# Fitting a helical minibinder to a peptidase M15A domain

How can a small protein cover a greasy patch bordered by charges? The target, a peptidase M15A C-terminal domain-containing protein, offers exposed aliphatic and aromatic side chains close to several arginines. A binder must shield the former from water without stranding the latter.

All structures here are computed, and every ranking is a prediction from a modelled interface rather than a measurement of binding.

Target sequence: MERKDIIKELSQYFSIVELVGPKEYGRDKDLCWRYLRTELLHTILVLRKDILKTPMTINTWKSGGRFDERGFRNNISDIVKSKTVSGSLYISPHMLGAAIDFDAKGMTAEEARNKIIQSQDLLPCPIRLESGTNWVHIDVYDSLGSIKKVTMF

Starting binder: SIIKKIIKALKKLIKIAPKGSKIRKILEALLKAYKDLLEDEDDDEEAFSDKIELGIYILKKAAKIVLKKYPGLSKEAKKFLKFLKNILGF

This is the structural model for those sequences.
């Protein structure tokens, strides 16, 4: 499935303001789709349409909610703070446009994670899935070379 | 375009970074993110200042980590930093 077709279908379920913050959208508007990796967008579509089949709450800032960092993040200052450790480099998958955090309507985070694991053959690429949180975190950050569709961490 | 220059620099630094290293995996992930910025026939190259800032920062830091952590690659890392300064104007 090509990127433009993924975005066209995904736009039936999400507005770009749900996937980026107010600073990015204020600056770049609908070009903000380009902040997000193709593999992430395709995964979100499959999760929404084929696996969870229920609304997913990502960012809510445009509608007056408090979430503005559940999609793309620009946390350059956090990278600068971490530079005190010589020989290391960390970049959150949110900064790469490779991650979302969300709540699935009508289920707990643990129920949503279990449904993703049970249906993992439907995923378009390998993902990482965070354990033990009250929200669902997924990313496509290190999806290359993985045999298993879901890796817990 | 600055995005195209960042992609060129990422490809170059990836070839220098040791295979299987954490730094190389990070650079490869970053390259994929930047390639998605150019998957449009009508490219607006004046946008995406957040990605440009991130790309420049990571290229500089990654090259300095290679320089420091892998002494056998210090000539390549220094040459890369000079290349980076020339193409991005810093």
């Amino acid at each position: 499935m090509e990127r433009k077709d993924i975005i066209k279908e995904l736009s039936q379920y999400f507005s770009i303001v749900e996937l980026v913050g107010p600073k990015e959208y204020g600056r770049d508007k609908d070009l903000c789709w380009r902040y997000l990796r193709t593999e992430l967008l395709h995964t979100i579509l499959v999760l929404r349409k084929d696996i969870l089949k229920t609304p997913m709450t990502i960012n809510t800032w445009k509608s007056g909610g408090r979430f503005d960092e559940r999609g793309f993040r620009n946390n350059i200052s956090d990278i600068v703070k971490s530079k005190t450790v010589s020989g290391s480099l960390y970049i959150s998958p949110h900064m790469l446009g490779a991650a979302i955090d969300f709540d699935a309507k009508g289920m707990t985070a643990e129920e949503a994670r279990n449904k993703i694991i049970q249906s993992q053959d439907l995923l378009p690429c390998p993902i990482r899935l965070e354990s033990g949180t009250n929200w669902v975190h997924i990313d496509v950050y290190d999806s290359l070379g993985s045999i298993k569709k879901v890796t817990m961490f | 375009s600055i995005i195209k220059k960042i992609i060129k620099a990422l490809k170059k630094l990836i070839k220098i970074a040791p295979k299987g290293s954490k730094i190389r995996k990070i650079l490869e992930a970053l390259l994929k993110a930047y390639k998605d910025l150019l998957e449009d026939e009508d490219d607006d190259e004046e946008a995406f200042s957040d990605k440009i800032e991130l790309g420049i920062y990571i290229l500089k830091k990654a090259a300095k980590i290679v320089l420091k952590k892998y002494p056998g690659l210090s000539k390549e890392a220094k040459k890369f930093l000079k290349f980076l300064k020339n193409i991005l104007g810093f």

The 90-residue binder meets the target mainly through helices 2 and 3. Each round makes one or more swaps in the reference, the best design so far, and is compared with it.

## Along the two contact helices

Round 1 makes the swap I23L in helix 2, where isoleucine packs against target L89. The design ranks about level, so the reference stays. Leucine only grazes L89, suggesting that this contact matters little.

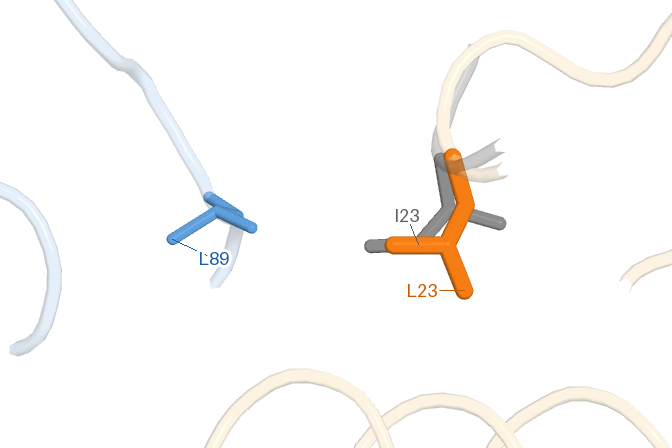
I23L beside target L89, with the old side chain gray, the new one orange and target residues blue, as in all the close-ups. In every panel, a dashed line is a polar contact in that particular model; the text counts only contacts that most of the models share.

Round 2 tries L54V+K69E in helix 3. Binder L54 rests on target M95, while K69 skims target G87. The pair ranks lower. Valine keeps M95 and adds target I76, but binder D36 and D42 lose hydrogen bonds. The shorter side chain may reseat the binder, though the charge reversal could also be responsible.

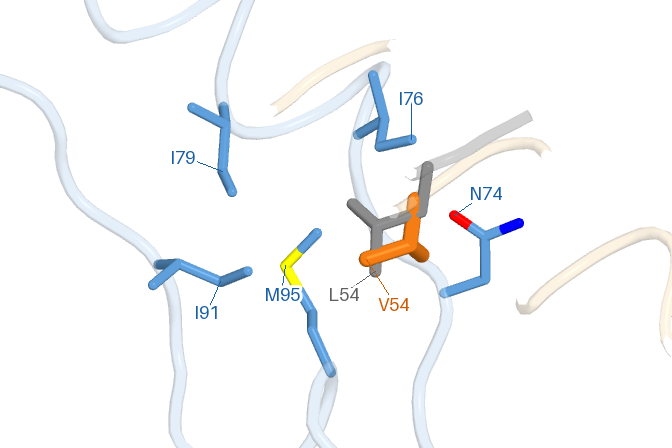
L54V among target N74, I76, I79, I91 and M95.

Round 3 combines A29R+D40T. Binder A29 lies just within reach of target R37, L96 and Y141, and D40, in the loop after helix 2, forms a salt bridge with target R34. The rank is essentially unchanged. The arginine bonds to the target's Y141 backbone and pairs with its D142, while threonine gives up the R34 bridge. Gain and loss may cancel.

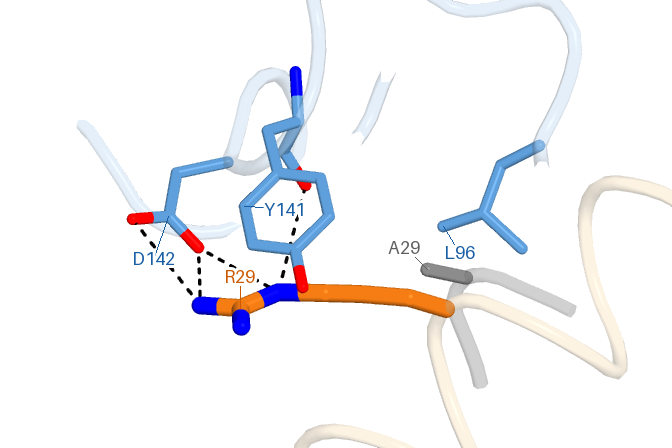
A29R near target L96, Y141 and D142.

## Aromatic contacts and the neighbouring arginines

Round 4 brings K51L+Y57F to helix 3. Binder K51 lies against target Y35 and F72; Y57 covers target I76, I79 and V80 and hydrogen-bonds to the I79 backbone. This design ranks higher and becomes the reference. Leucine keeps both aromatic partners, and phenylalanine keeps I79 and V80 without the bond. Shedding polar groups probably suits these greasy surfaces, but neither swap can take sole credit.

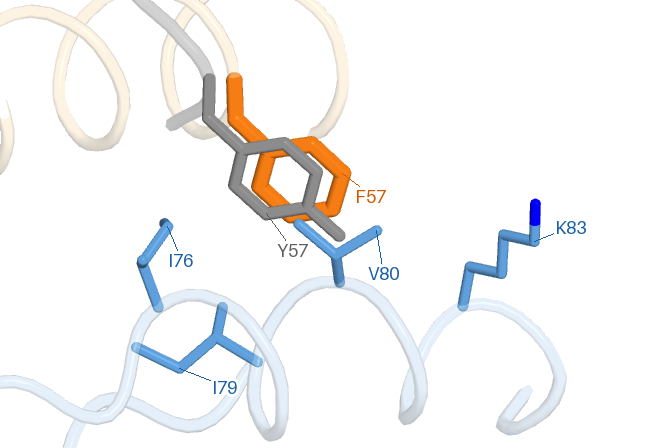
Y57F with target I76, I79, V80 and K83.

Round 5 tests F48L in helix 3, replacing a ring that spans target L31, R34 and Y35. It ranks lower. Leucine reaches only R34, and binder L51 slips off target F72, so the smaller side chain seems to leave this reference underpacked.

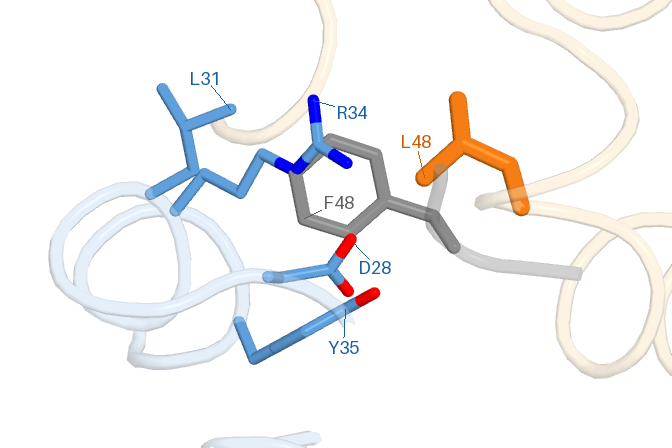
F48L beside target D28, L31, R34 and Y35.

In round 6, the swaps are L37E+I58E. Binder L37 packs on target R34 and bonds to it through the backbone, while I58 sits on target L89 and I91. The design ranks far lower, and no reliable binding arrangement emerges. Burying a carboxylate against aliphatic groups is costly, which makes I58E a plausible culprit, though it is never tested alone.

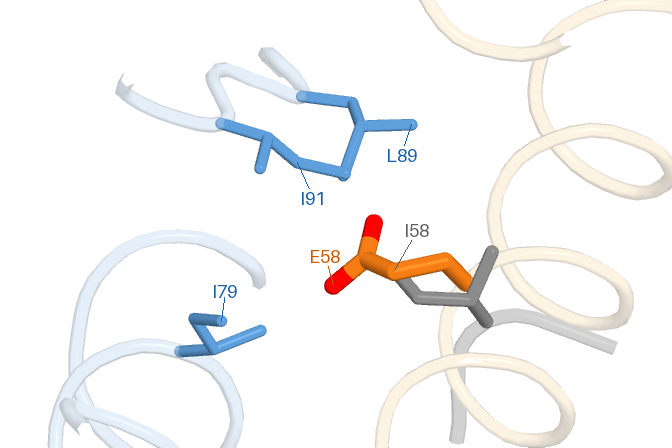
I58E with target I79, L89 and I91.

Round 7 pairs D36Y+F57M. Binder D36 touches target R37 and bonds to the backbone of target T38; F57 covers target I79 and V80. The result ranks lower. Tyrosine trades the T38 bond for one to target E39, and methionine keeps the ring's partners while adding I76. Losing either the backbone bond or the rigid ring could explain the drop.

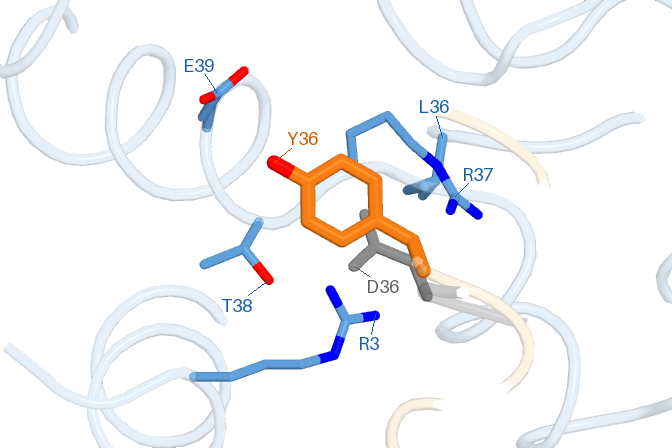
D36Y among target R3, L36, R37, T38 and E39.

Round 8 introduces L37D+D50W. Binder L37 adjoins target R34, and D50 forms a salt bridge with target R27 and a hydrogen bond with N74. This pair ranks lower, and the binder shifts. The new aspartate takes over bonding to target T38 from binder D36, while tryptophan spreads across target Y35, F72, N74, I76 and M95. That packing apparently cannot repay the displacement and the lost R27 bridge.

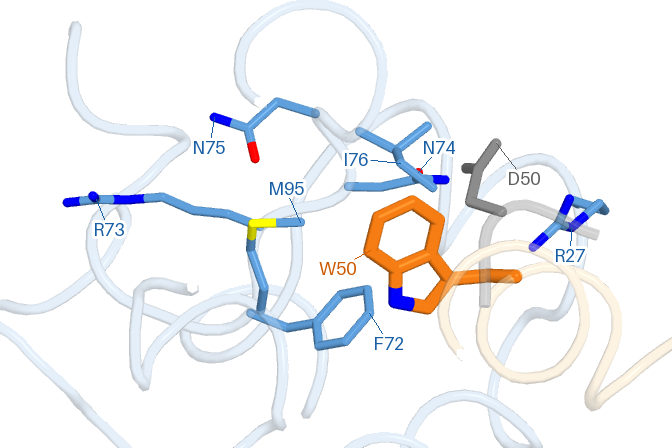
D50W with target R27, F72, N74, I76 and M95.

## Helix 2 and the facing surface of helix 3

Round 9 makes the single swap A29N, where alanine now touches target Y141. It ranks higher and is carried forward. Asparagine keeps that contact and adds a hydrogen bond to target R37. A compact, neutral amide probably suits a spot between an aromatic ring and a positive charge.

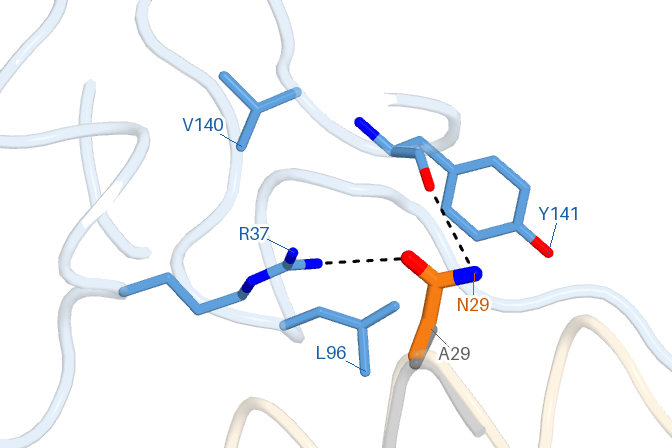
A29N near target R37, L96, V140 and Y141.

Round 10 tries L30W+I65V. Binder L30 brushes target L96, and I65 rests on target G87. The design ranks lower. Tryptophan packs on target I91 and L96, but valine draws back from G87, binder L54 loses target M95, and both L54 and F57 lose target I79. The bulky ring may wedge helix 3 away, although the shorter valine could contribute.

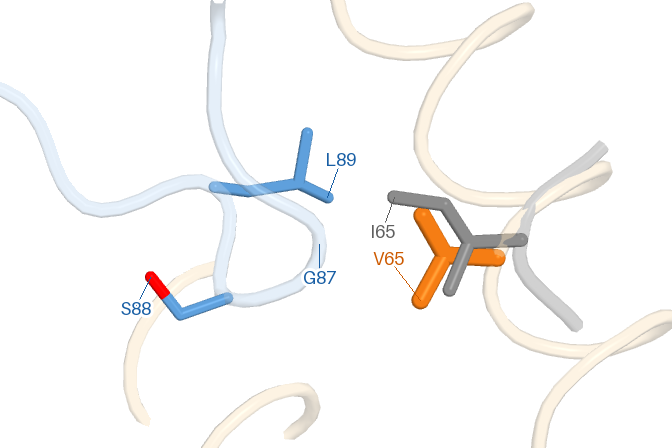
I65V beside target G87, S88 and L89.

Round 11 examines L37I, at the binder leucine that packs on target R34. The two designs rank about equally, and leucine stays. Isoleucine keeps the backbone bond but not the packing, which therefore seems dispensable here.

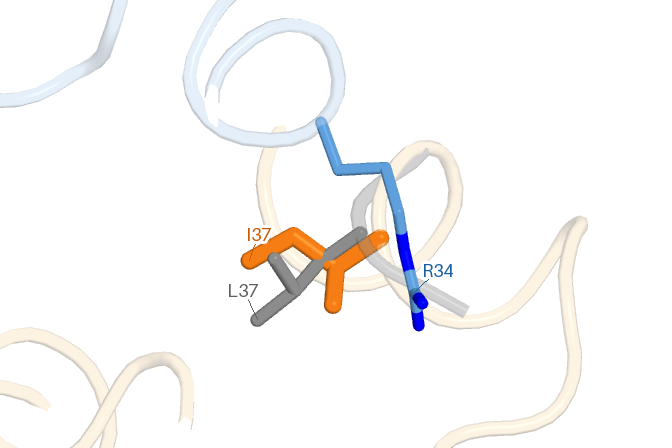
L37I next to target R34.

With round 12 comes L51M, replacing the leucine against target Y35 and F72. It ranks higher, giving a new reference. Methionine has the same partners, so the contacts alone do not explain the gain. Its flexible chain and polarizable sulfur may fit the rings better.

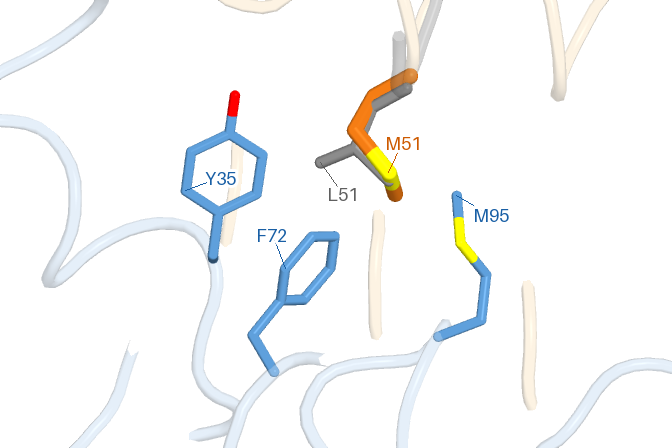
L51M with target Y35, F72 and M95.

Round 13 combines A33M+E39R in helix 2. Binder A33 packs on target R37, and binder E39 pairs with target R3 and touches R34. The rank barely moves, and the reference stands. Methionine reaches target L96 instead of R37, while the new arginine faces the like charge of R3. Hydrophobic packing may offset the repulsion.

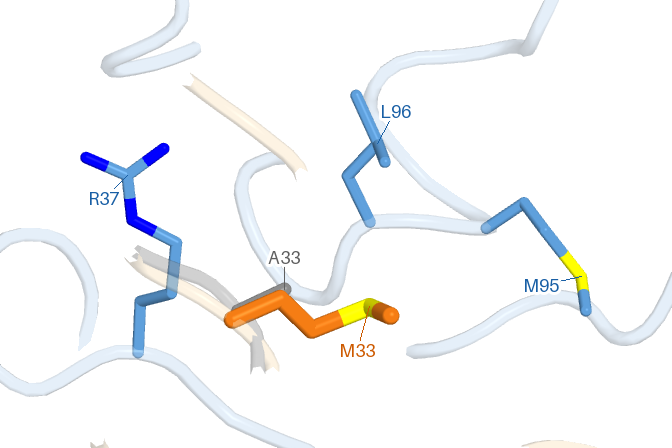
A33M among target R37, M95 and L96.

Round 14 tests A33P, again at the alanine against target R37. This one ranks lower. Proline touches target R37 and L96, but binder N29 loses its bonds to R37 and the Y141 backbone. Lacking an amide hydrogen, proline probably distorts the helix that positions N29.

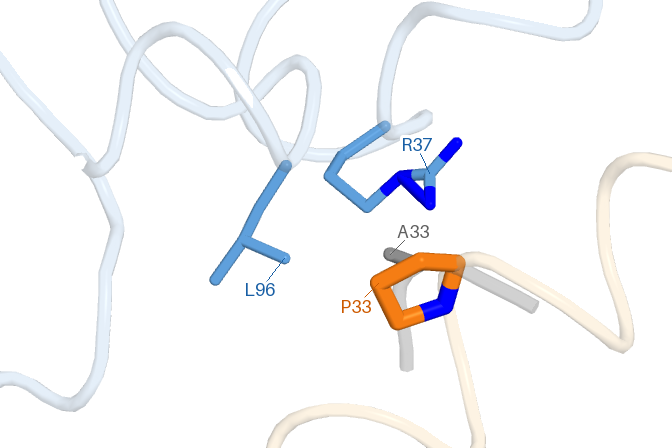
A33P beside target R37 and L96.

## The flanks near target R34 and Y141

Round 15 uses F48G to remove the ring lying across target L31, R34 and Y35. The design ranks lower. Glycine makes a backbone bond to Y35 but offers no side-chain packing, and its flexibility may also loosen helix 3.

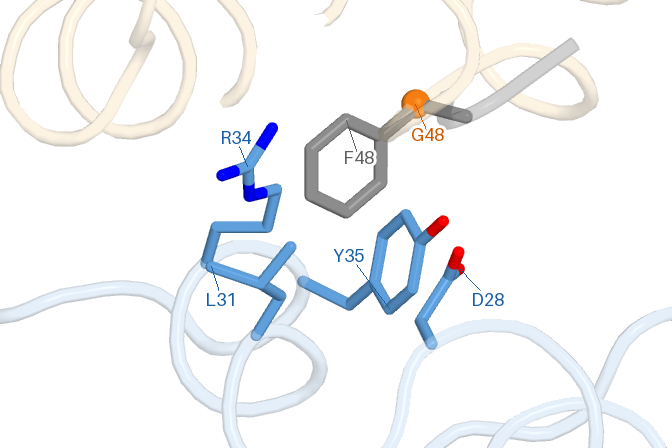
F48G with target D28, L31, R34 and Y35.

Round 16 makes K25R in helix 2, where lysine packs on target Y141 and forms a salt bridge with D142. It ranks much the same and is not kept. Arginine gives up both contacts and only skims target L144, suggesting that this bridge contributes little.

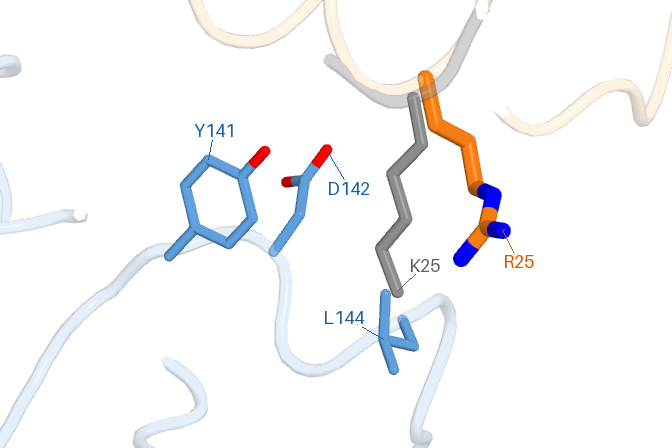
K25R near target Y141, D142 and L144.

Round 17 joins L37M+F48L. Both old residues pack on target R34, and F48 also covers target L31 and Y35. The pair ranks higher and becomes the reference. Each new side chain packs on R34, while binder D50 gains target Y35 and F72 and binder I26 gains target I91. Since F48L alone ranked lower, M37 may compensate for the smaller residue, but the intervening A29N and L51M could also have changed what fits.

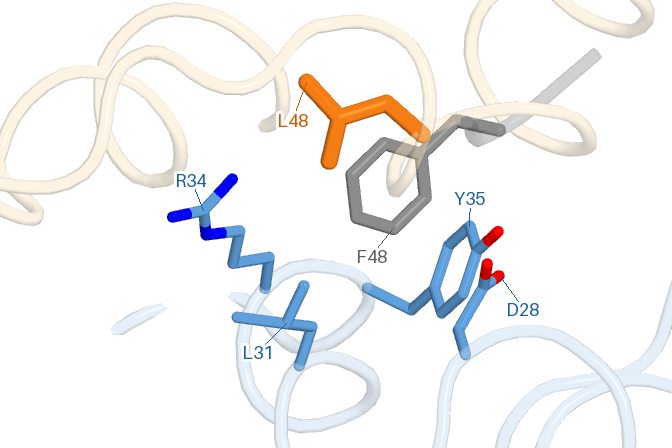
F48L, made together with L37M, beside target D28, L31, R34 and Y35.

## What the target asks of a binder

The best design is that of round 17, which differs from the start by A29N+L37M+F48L+K51M+Y57F. It ranks far higher than the starting binder, and its interface is predicted with confidence.

Best binder: SIIKKIIKALKKLIKIAPKGSKIRKILENLLKAYKDMLEDEDDDEEALSDMIELGIFILKKAAKIVLKKYPGLSKEAKKFLKFLKNILGF

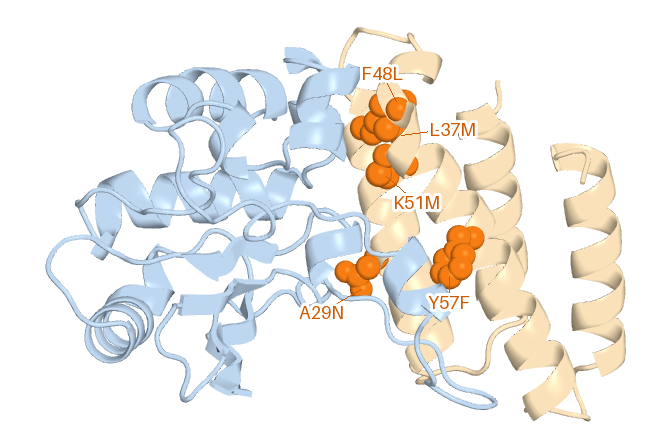
The whole complex, with the target pale blue, the binder pale orange and side chains that differ from the start as orange spheres.

The predictions favor a hydrophobic face on helix 3: binder M51 against target Y35, L54 on target I76 and M95, F57 on target I76 and I79, and I58 on target I91. Beside target R34 they favor substantial nonpolar side chains at binder positions 37 and 48, best chosen together.

Around this core, the models favor short polar side chains. Binder N29 bonds to target R37 and the Y141 backbone, with the clearest single-swap support. Binder D36 bonds to target T38, and D50 pairs with target R27. The swaps at binder positions 23 and 25 make little predicted difference.

The predictions disfavor proline at binder position 33 and glycine at 48. Paired swaps also caution, less conclusively, against acids at 37 and 58 and large aromatics at 30, 36 and 50, where new contacts come at the expense of existing ones.